# Tuning an antibody against the RQC P-site tRNA stabilizing factor

The starting design is an antibody Fv modelled against a helix and neighbouring loops of the RQC P-site tRNA stabilizing factor from Oscillospiraceae.

Target: MRLDKYLKVSRIIKRRTVANEVCDAGKAVVNGKVARASYDVKVGDVVELNFESRSVKFRVDKVVETIRKEDVSSMYTPL

Starting design: VH: QITLKESGPTLVKPTQTLTLTCTVSGFSLTSSLVHWIRQPPGKALEWLGVIDTTGKTYYNAAFMSRLTITKDNSKNQVVLTMNNMDPVDTATYYCARREIGILKLDYWGQGTLVTVSS VL: DIQMTQSPSSLSASVGDRVTITCKASQDIDDDLAWYQQKPGKAPKLLIYDASSLHTGVPDRFSGSGYGTDFTFTISSLQPEDIATYFCQQLYDPPYTFGQGTKLEIK

Co-folded model of the target and the binder:
């Protein structure tokens, strides 16, 4: 699954275009390496989003195309 | 402290080109977008365009034929150029910051009034 | 383009009153809506983003709600310093249009 889609499905970023914007700015790091929006997300990946005002870091626990809103917290573990 | 400040001419003649510079401080143009908005006296705000962190621009179609937004990340400057000015373009011009990943214009410049008259 | 329509255009209320302003989008914008306060001769000031999130440093008498096309802005107890014009803005699709504004006055 593309990183920008994963961020949207997991609701870490509410819109796919905003997730793509973050990736295109070089602000998404996967396993210590800057990742493109098209990066293929895998279970166990450590993702860091480096916003100017805050950072978000998590481990990928589940990769699914669709999920219920109440279940999105099962997709990742905050670090 | 985050600031934006618009600078440029306050009086422009019809048909002339307006150039406004937004000088930013307290944030990086590699992590934030800058929007340009104007407000004709006593009227609603009009969105003109935006330049993103990669230098890509998006313009309001109503102004697209005569509007250019550029930036220099190292100088902390975003430049608005608007060709073929008309008296109806008289307005206060603002630049405003949007941080990537968040949909809000949280910091605005004080604005600069540009009067277009012969 | 997405049209943003505010109601009312002007409003007169007393100190301590609950004030409600509405904003309607011509199409679904999810919750990608911001509310601003503008005092005469000043730049707009962000109050609310994502329809309901209070911006840092904004008093909690200000609130917002809505999703889709219909949005509400509320001042729970009007204060004298709240005299201003209030604008909504959609941030869903460019051009990122503004409502026409609501002028708020004290009786």
């Amino acid at each position: 699954m593309r990183l920008d889609k994963y961020l949207k499905v997991s609701r870490i970023i509410k819109r796919r275009t905003v997730a793509n914007e973050v990736c295109d700015a070089g602000k998404a790091v996967v396993n210590g390496k800057v990742a493109r929006a098209s990066y293929d997300v895998k279970v166990g990946d450590v993702v860091e989003l480096n916003f100017e005002s805050r950072s978000v870091k998590f481990r990928v626990d589940k990769v699914v195309e669709t999920i219920r809103k109440e279940d999105v917290s099962s997709m990742y573990t905050p670090l | 402290q985050i600031t934006l400040k618009e600078s440029g001419p306050t009086l422009v003649k019809p048909t002339q080109t307006l150039t406004l510079t937004c000088t930013v401080s307290g944030f990086s143009l590699t992590s934030s977008l800058v929007h340009w908005i104007r407000q004709p006296p006593g009227k609603a705000l009009e969105w003109l365009g935006v330049i993103d962190t990669t230098g890509k621009t998006y313009y309001n179609a109503a102004f697209m034929s005569r509007l250019t937004i550029t930036k220099d990340n190292s100088k902390n400057q975003v430049v608005l150029t608007m060709n073929n000015m008309d008296p109806v373009d008289t307005a206060t011009y603002y630049c405003a910051r949007r941080e990537i990943g968040i949909l809000k214009l949280d910091y605005w410049g004080q604005g600069t009034l540009v009067t277009v008259s012969s | 383009d997405i049209q943003m329509t505010q109601s009312p255009s002007s409003l007169s209320a007393s100190v301590g009153d609950r004030v409600t302003i509405t904003c309607k989008a011509s199409q679904d914008i999810d919750d990608d809506l911001a509310w601003y306060q503008q005092k005469p001769g000043k730049a707009p000031k962000l109050l609310i983003y994502d329809a309901s999130s209070l911006h840092t440093g904004v008093p909690d008498r200000f609130s917002g709600s809505g999703y889709g096309t219909d949005f509400t802005f509320t001042i729970s107890s009007l204060q004298p310093e709240d005299i201003a014009t209030y604008f909504c803005q959609q941030l869903y699709d460019p051009p990122y249009t503004f409502g026409q504004g609501t002028k708020l006055e004290i009786k």

H: and L: mark the antibody's heavy and light chains, and unprefixed residues belong to the target. Numbering is sequential along each chain. All structures and binding outcomes here are computed, and none has been measured.

In the third heavy-chain loop, H:Arg97 forms a salt bridge with Glu52, and H:Arg98 with Glu21. H:Ile100 rests against Glu21 and Lys27, while the H:Gly101 backbone hydrogen-bonds to Glu21. Light-chain aspartates pair with the basic Lys14 and Arg15.

Each trial is compared with the parent sequence, the best design up to that point.

## Trial 1

Q: Would the H:Ile100→Tyr variant be expected to bind less well than the parent sequence?

A: Yes, much weaker binding is predicted. Isoleucine lies against Glu21 and Lys27, whereas the tyrosine variant cannot be placed reliably on the target. The aromatic ring may be too bulky for this spot.

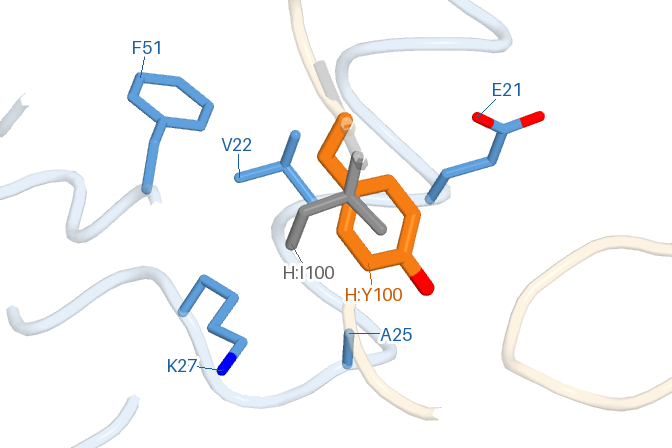
H:Ile100→Tyr near Glu21, Ala25 and Lys27, with the old side chain gray, the new one orange and target residues blue. Each close-up shows one of several predicted models, with close polar atoms joined by dashes; only those that persist from model to model count as bonds in the text.

## Trial 2

Q: Can you tell me how binding shifts, if at all, with H:Phe27→Asn/H:Arg98→Lys/H:Gly101→Ala?

A: Predicted binding shifts sharply downward. In the parent sequence, H:Phe27 grazes Glu52, and H:Arg98 and H:Gly101 hold Glu21. The variant finds no dependable binding arrangement. A disturbed grip on Glu21 is plausible, but no single substitution can be blamed.

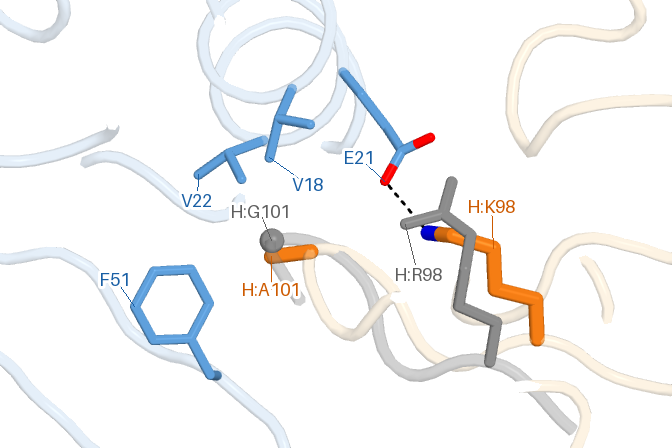
H:Arg98→Lys/H:Gly101→Ala with Val18, Glu21, Val22 and Phe51.

## Trial 3

Q: Will the target be bound less tightly after H:Ser32→Arg/H:Thr53→Leu/H:Ile100→Asn?

A: Yes, far less tightly, by prediction. H:Ser32 and H:Thr53 only brush Glu52 and Ala25, respectively, while H:Ile100 leans on Glu21 and Lys27. Polar asparagine may replace that packing poorly, though the variant's placement is too uncertain to tell.

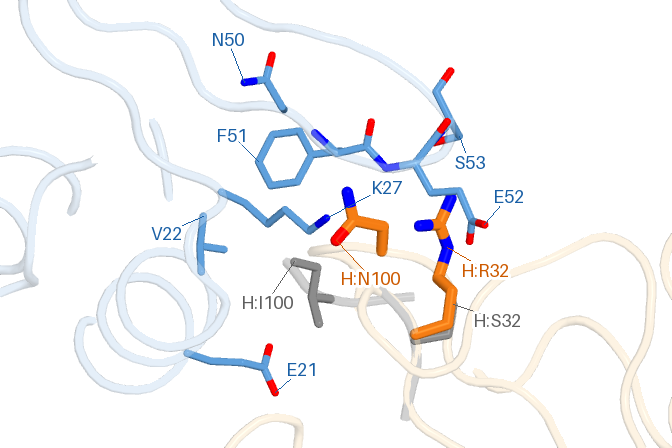
H:Ser32→Arg/H:Ile100→Asn, overlaid on the parent's pose, near Glu21, Lys27 and Glu52.

## Trial 4

Q: Should one expect H:Thr30→Glu/H:Gly101→Leu/L:Asp31→Gln to weaken binding?

A: Yes, much weaker binding is expected. H:Thr30 has only marginal contact, but L:Asp31 pairs with Lys14, and glutamine lacks its charge. Leucine adds bulk where the H:Gly101 backbone meets Glu21. Either could matter, and no trustworthy complex emerges to show new contacts.

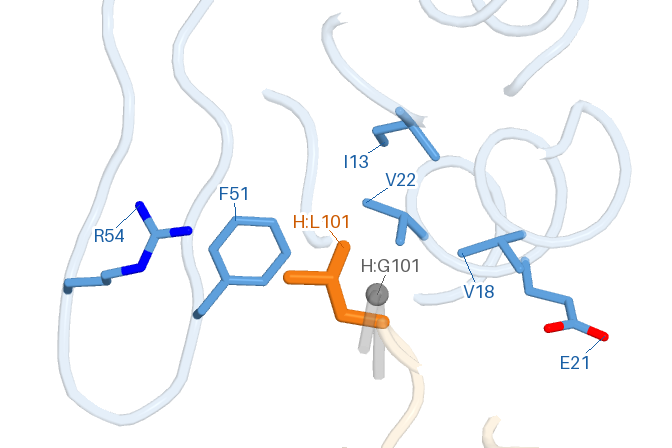
H:Gly101→Leu among Val18, Glu21, Val22 and Phe51.

## Trial 5

Q: How does binding shift, if at all, with H:Ser32→Tyr/H:Ile100→Pro/L:Asp32→Tyr?

A: Predicted binding shifts sharply upward, and this variant becomes the parent sequence. H:Pro100 keeps the contacts with Glu21 and Lys27 and adds Ala25. H:Tyr32, like the serine, just skims Glu52. L:Tyr32 gives up salt bridges to Lys14 and Arg15 and lies against Arg15.

Elsewhere, H:Leu33 now meets Glu21, H:Ile102 meets Phe51, and H:Glu99 pairs with Lys27. Hydrogen bonds from H:Ser31 to Lys27 and from H:Glu99 to Ser53 disappear. Proline restricts the backbone and may hold the loop in a better-fitting shape, but its contribution is not isolated.

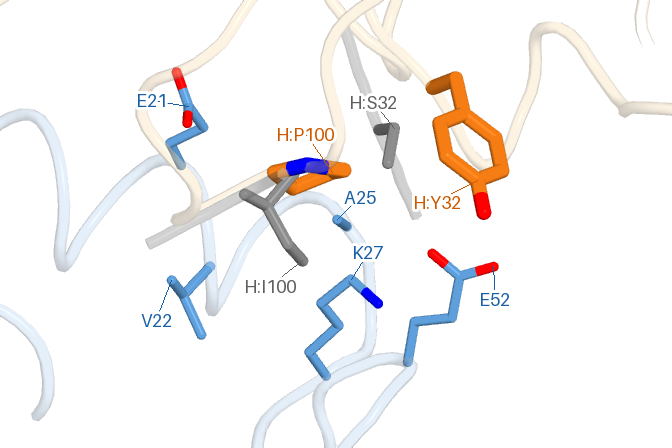
H:Ser32→Tyr/H:Ile100→Pro with Glu21, Ala25, Lys27 and Glu52.

## Trial 6

Q: Will the target be held less tightly after H:Gly101→Ala/L:Asp30→Tyr/L:Asp93→Pro?

A: Yes, a much looser hold is predicted. Proline removes the charge that pairs L:Asp93 with Arg15, and alanine adds a methyl group where H:Gly101 approaches Glu21. L:Asp30 hardly reaches Lys14 to begin with. The variant has no convincing placement, and the causes remain entangled.

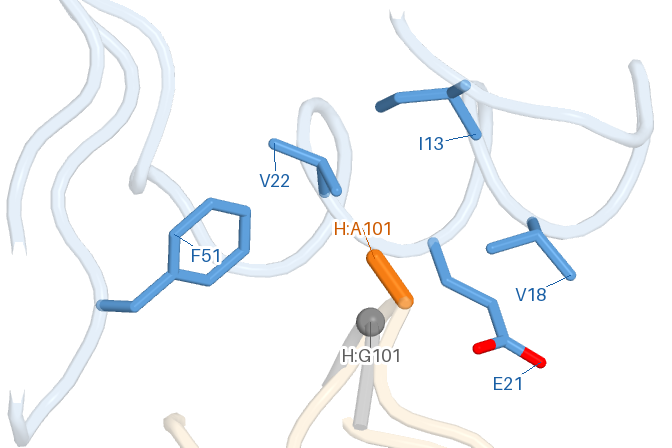
H:Gly101→Ala beside Val18, Glu21, Val22 and Phe51.

## Trial 7

Q: Is the L:Tyr32→Asp variant predicted to bind less well than the parent sequence?

A: No; better binding is expected, and the substitution is carried forward. Restoring aspartate trades tyrosine's packing against Arg15 for a salt bridge with Lys14, suggesting that this basic patch prefers a complementary charge. The reversal also points to the heavy-chain pair as the source of the gain in trial 5.

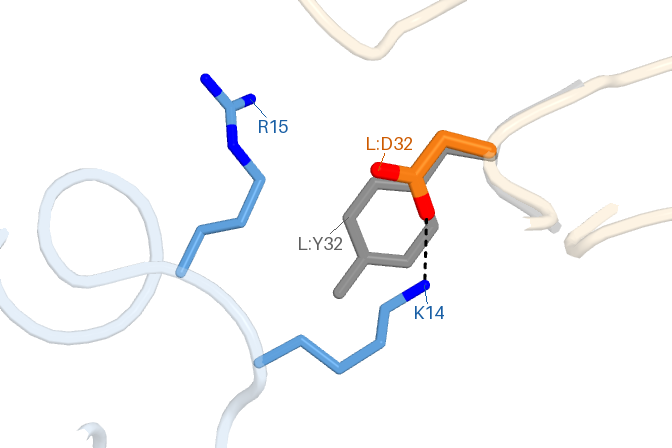
L:Tyr32→Asp next to Lys14 and Arg15.

## Trial 8

Q: Could you tell me how binding shifts with H:Thr54→Arg/H:Gly101→Ala/H:Asp106→Gln?

A: Computed binding drops steeply. In the parent sequence, H:Thr54 touches Asp24, H:Gly101 bonds to Glu21, and H:Asp106 sits near the like-charged Glu52. The charge changes look helpful on paper, yet no reliable complex results. Suspicion falls again on replacing the glycine, without proof.

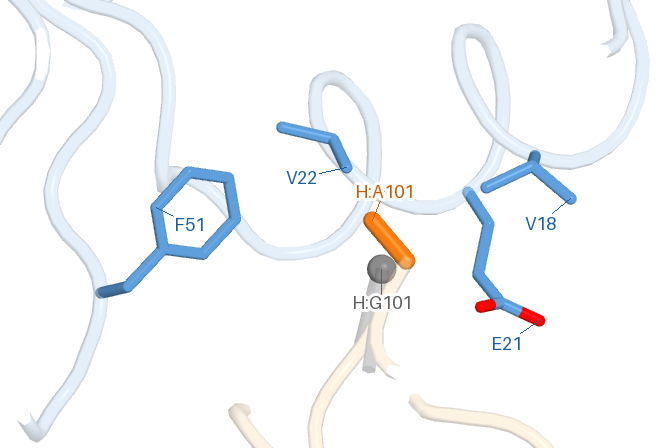
H:Gly101→Ala with Val18, Glu21, Val22 and Phe51.

## Trial 9

Q: Will the target be bound less tightly after H:Leu103→Trp?

A: Yes, far less tightly in the model. The leucine has no consistent target contact in the parent sequence, while tryptophan reaches Arg15 and Val18. Salt bridges also appear from L:Asp30 to Lys14 and from L:Asp32 to Arg15. These added contacts do not explain the loss.

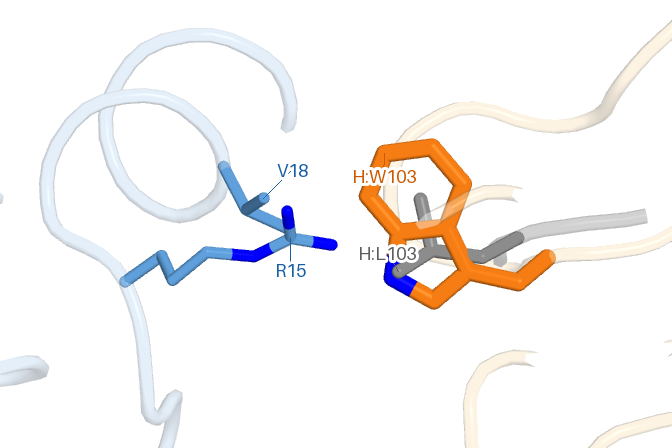
H:Leu103→Trp beside Arg15 and Val18.

## Trial 10

Q: Would one expect poorer binding from H:Glu99→Asp/H:Gly101→His/L:Asp93→Tyr?

A: Yes, far poorer binding is expected. H:Glu99 pairs with Lys27 and contacts Phe51 and Glu52, and the shorter aspartate may not reach them. Histidine could crowd the backbone's approach to Glu21, and tyrosine cannot keep the salt bridge to Arg15. With the variant's position unresolved, these remain possibilities.

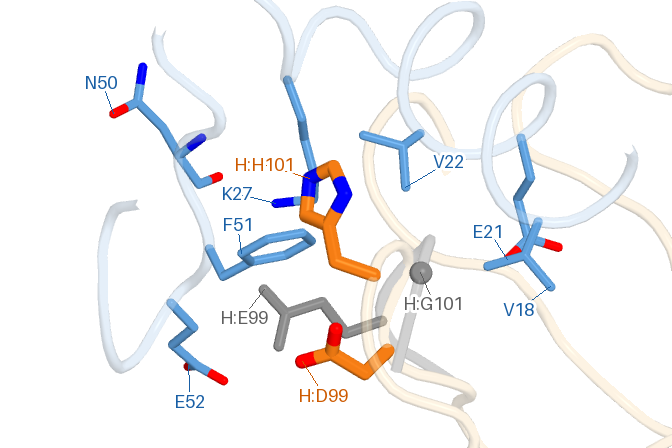
H:Glu99→Asp/H:Gly101→His, overlaid on the parent's pose, near Glu21, Lys27, Phe51 and Glu52.

## Trial 11

Q: Which way does binding shift, if at all, with H:Thr54→Ile/H:Arg98→Tyr/L:Tyr92→Phe?

A: It is predicted to shift downward. H:Ile54 and L:Phe92 preserve the contacts with Asp24 and Arg15, respectively. H:Tyr98 touches and hydrogen-bonds to Glu21 in place of a salt bridge, which may be a poor exchange. In addition, H:Asp52 comes near the like-charged Asp24, and Arg15 switches from L:Asp93 to L:Asp32.

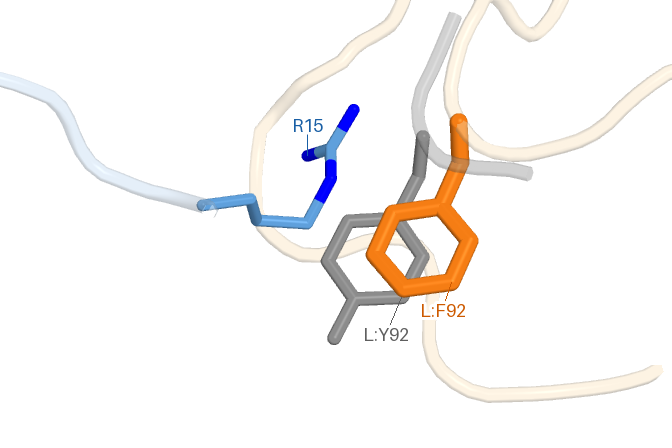
L:Tyr92→Phe alongside Arg15.

## Trial 12

Q: Will the target be bound less tightly after L:Leu91→Lys?

A: Yes, less tightly, as modelled. Leucine makes no lasting contact with the target, and lysine only grazes Arg15. A positive charge beside this basic patch may be unwelcome, though so faint a contact is thin evidence.

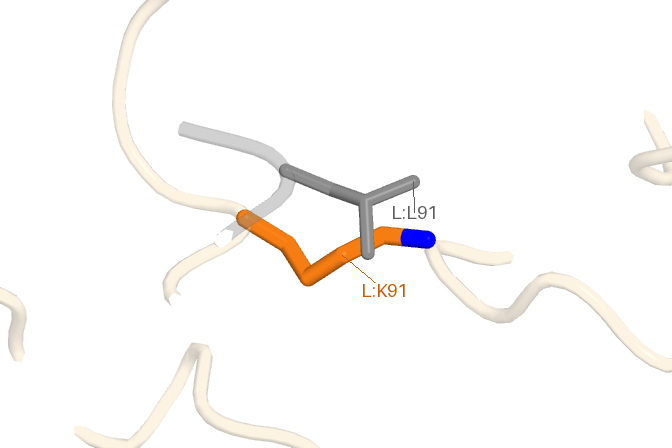
L:Leu91→Lys, with no target residue near enough to draw.

## Trial 13

Q: Would weaker binding be expected with H:Ile102→Leu/L:Asp32→Tyr/L:Leu91→His?

A: Yes, much weaker binding is predicted. H:Leu102 still meets Phe51, and L:His91, like the leucine, makes no stable contact. L:Tyr32 lies against Lys14 and Arg15 without the Lys14 salt bridge, and L:Tyr92 loses its packing with Arg15. The direction agrees with trial 7, although the other substitutions may contribute.

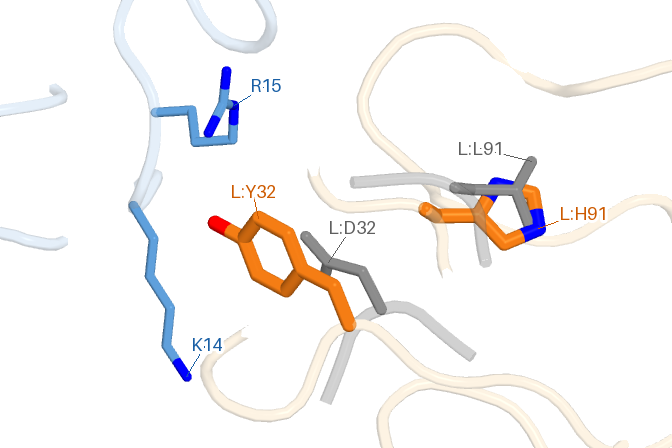
L:Asp32→Tyr/L:Leu91→His with Lys14 and Arg15.

## Trial 14

Q: Can you say how binding shifts with H:Thr53→Trp/H:Pro100→Val/L:Asp32→Gln?

A: Predicted binding shifts downward. Tryptophan extends the Ala25 contact to Glu21 and Asp24, but valine loses touch with Lys27, and glutamine exchanges the Lys14 salt bridge for contact with Arg15.

Some hydrogen bonds of the starting design return, while H:Leu33 leaves Glu21 and H:Glu99 no longer pairs with Lys27. This partial undoing of the trial 5 arrangement may add to the cost of losing the aspartate.

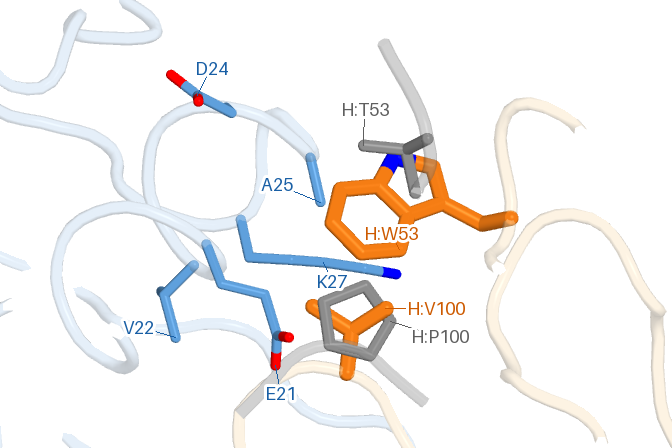
H:Thr53→Trp/H:Pro100→Val near Glu21, Asp24, Ala25 and Lys27.

## Trial 15

Q: Will the target be held less tightly after H:Leu33→Tyr/L:Ser53→Asn/L:Leu91→Ala?

A: Yes, the computed hold is far weaker. Tyrosine rests against Glu21 as H:Leu33 does, L:Asn53 makes no more contact than the serine, and L:Ala91 gains only a faint touch on Arg15. The contacts leave this large loss unexplained.

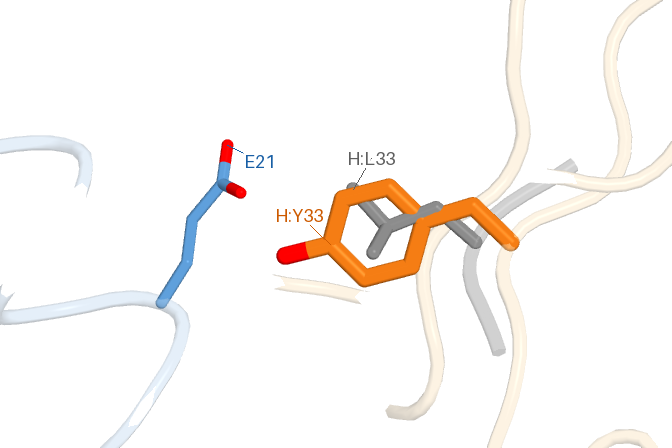
H:Leu33→Tyr beside Glu21.

## Trial 16

Q: Is the H:Arg97→Tyr variant predicted to bind less well than the parent sequence?

A: Yes, weaker binding is expected. The salt bridge with Glu52 becomes a hydrogen bond. H:Asp106 no longer sits close to that glutamate, but relief from their repulsion apparently does not make up for the missing charge pair.

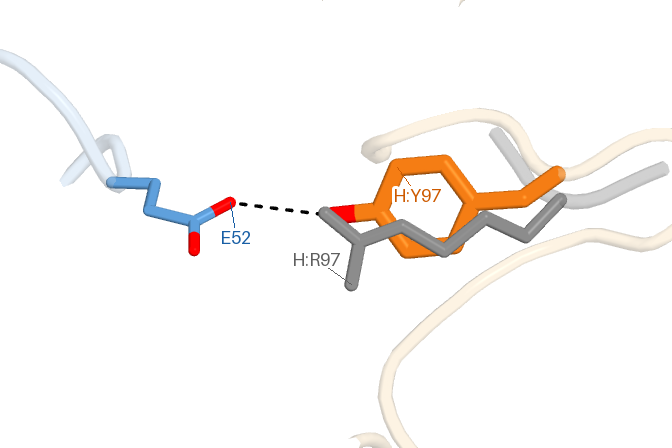
H:Arg97→Tyr next to Glu52.

## Trial 17

Q: How does binding shift, if at all, with H:Thr53→Leu/H:Thr54→Ser/H:Arg98→Thr?

A: Modelled binding falls a long way. The parent's threonines sit against Ala25 and Asp24, and H:Arg98 pairs with Glu21. The variant cannot be positioned with any assurance. Losing arginine's charge and reach is a plausible cause, though it is not tested alone.

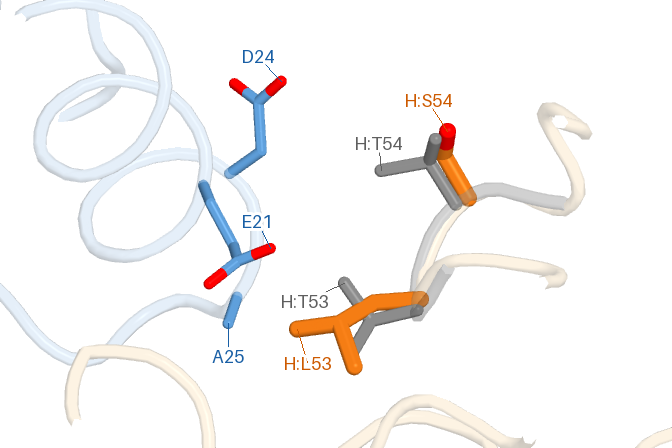
H:Thr53→Leu/H:Thr54→Ser, overlaid on the parent's pose, with Glu21, Asp24 and Ala25.

## Trial 18

Q: Will the target be bound less tightly after L:Tyr92→Leu?

A: No, about equally tightly by prediction, and the parent sequence is kept. Leucine retains the backbone hydrogen bond and the packing with Arg15, so the aromatic ring seems dispensable. Arg15 changes its salt-bridge partner from L:Asp93 to L:Asp32 and gains a hydrogen bond with the L:Leu91 backbone.

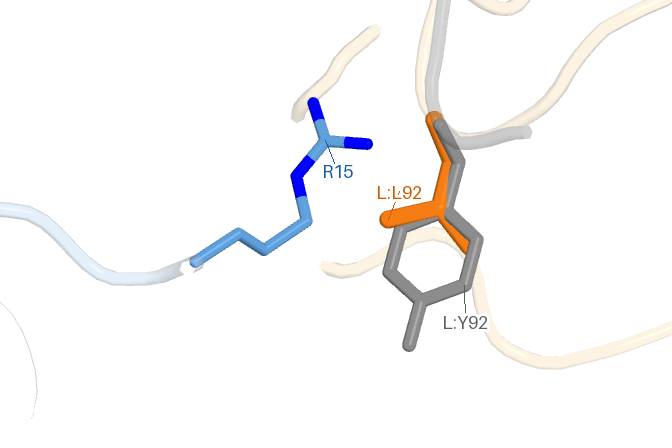
L:Tyr92→Leu alongside Arg15.

## The resulting design

The best design comes from trial 7. It differs from the start only by H:Ser32→Tyr/H:Ile100→Pro and is predicted to bind far better, with a confidently modelled interface.

Final design: VH: QITLKESGPTLVKPTQTLTLTCTVSGFSLTSYLVHWIRQPPGKALEWLGVIDTTGKTYYNAAFMSRLTITKDNSKNQVVLTMNNMDPVDTATYYCARREPGILKLDYWGQGTLVTVSS VL: DIQMTQSPSSLSASVGDRVTITCKASQDIDDDLAWYQQKPGKAPKLLIYDASSLHTGVPDRFSGSGYGTDFTFTISSLQPEDIATYFCQQLYDPPYTFGQGTKLEIK

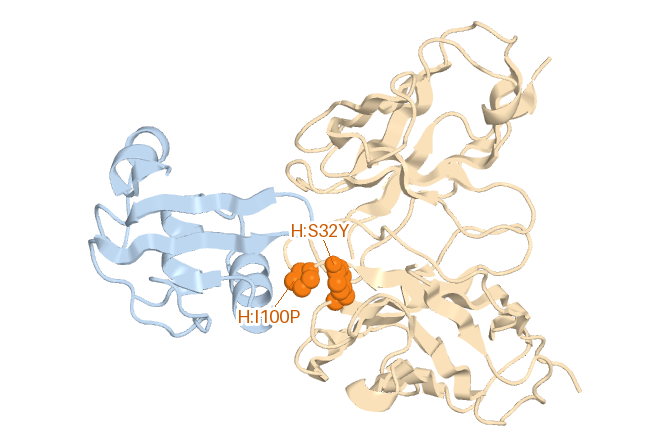
The whole final complex, with the target pale blue, the binder pale orange and side chains that differ from the start as orange spheres.

## What this target wants from a binder

The predictions favor a third heavy-chain loop that matches the target's charges: H:Arg97 for Glu52, H:Arg98 for Glu21 and H:Glu99 for Lys27. Of these, only H:Arg97 is tested alone. They also favor compact H:Pro100 against the helix, in company with H:Tyr32, and a glycine at H:101, whose backbone bonds to Glu21. H:Ile102 and H:Leu33 supply aliphatic packing against Phe51 and Glu21.

On the light chain, the predictions favor acidic residues facing Lys14 and Arg15, most clearly L:Asp32, supported by L:Asp31 and L:Asp93. Either tyrosine or leucine serves at L:92.

They disfavor tyrosine at H:97 or H:100, tryptophan at H:103 and lysine at L:91. Every variant that replaces H:Gly101 or H:Arg98 also fares worse, though always alongside other substitutions. Overall, matched charges and a compact loop do more for predicted binding than extra bulk, even when that bulk touches more of the target.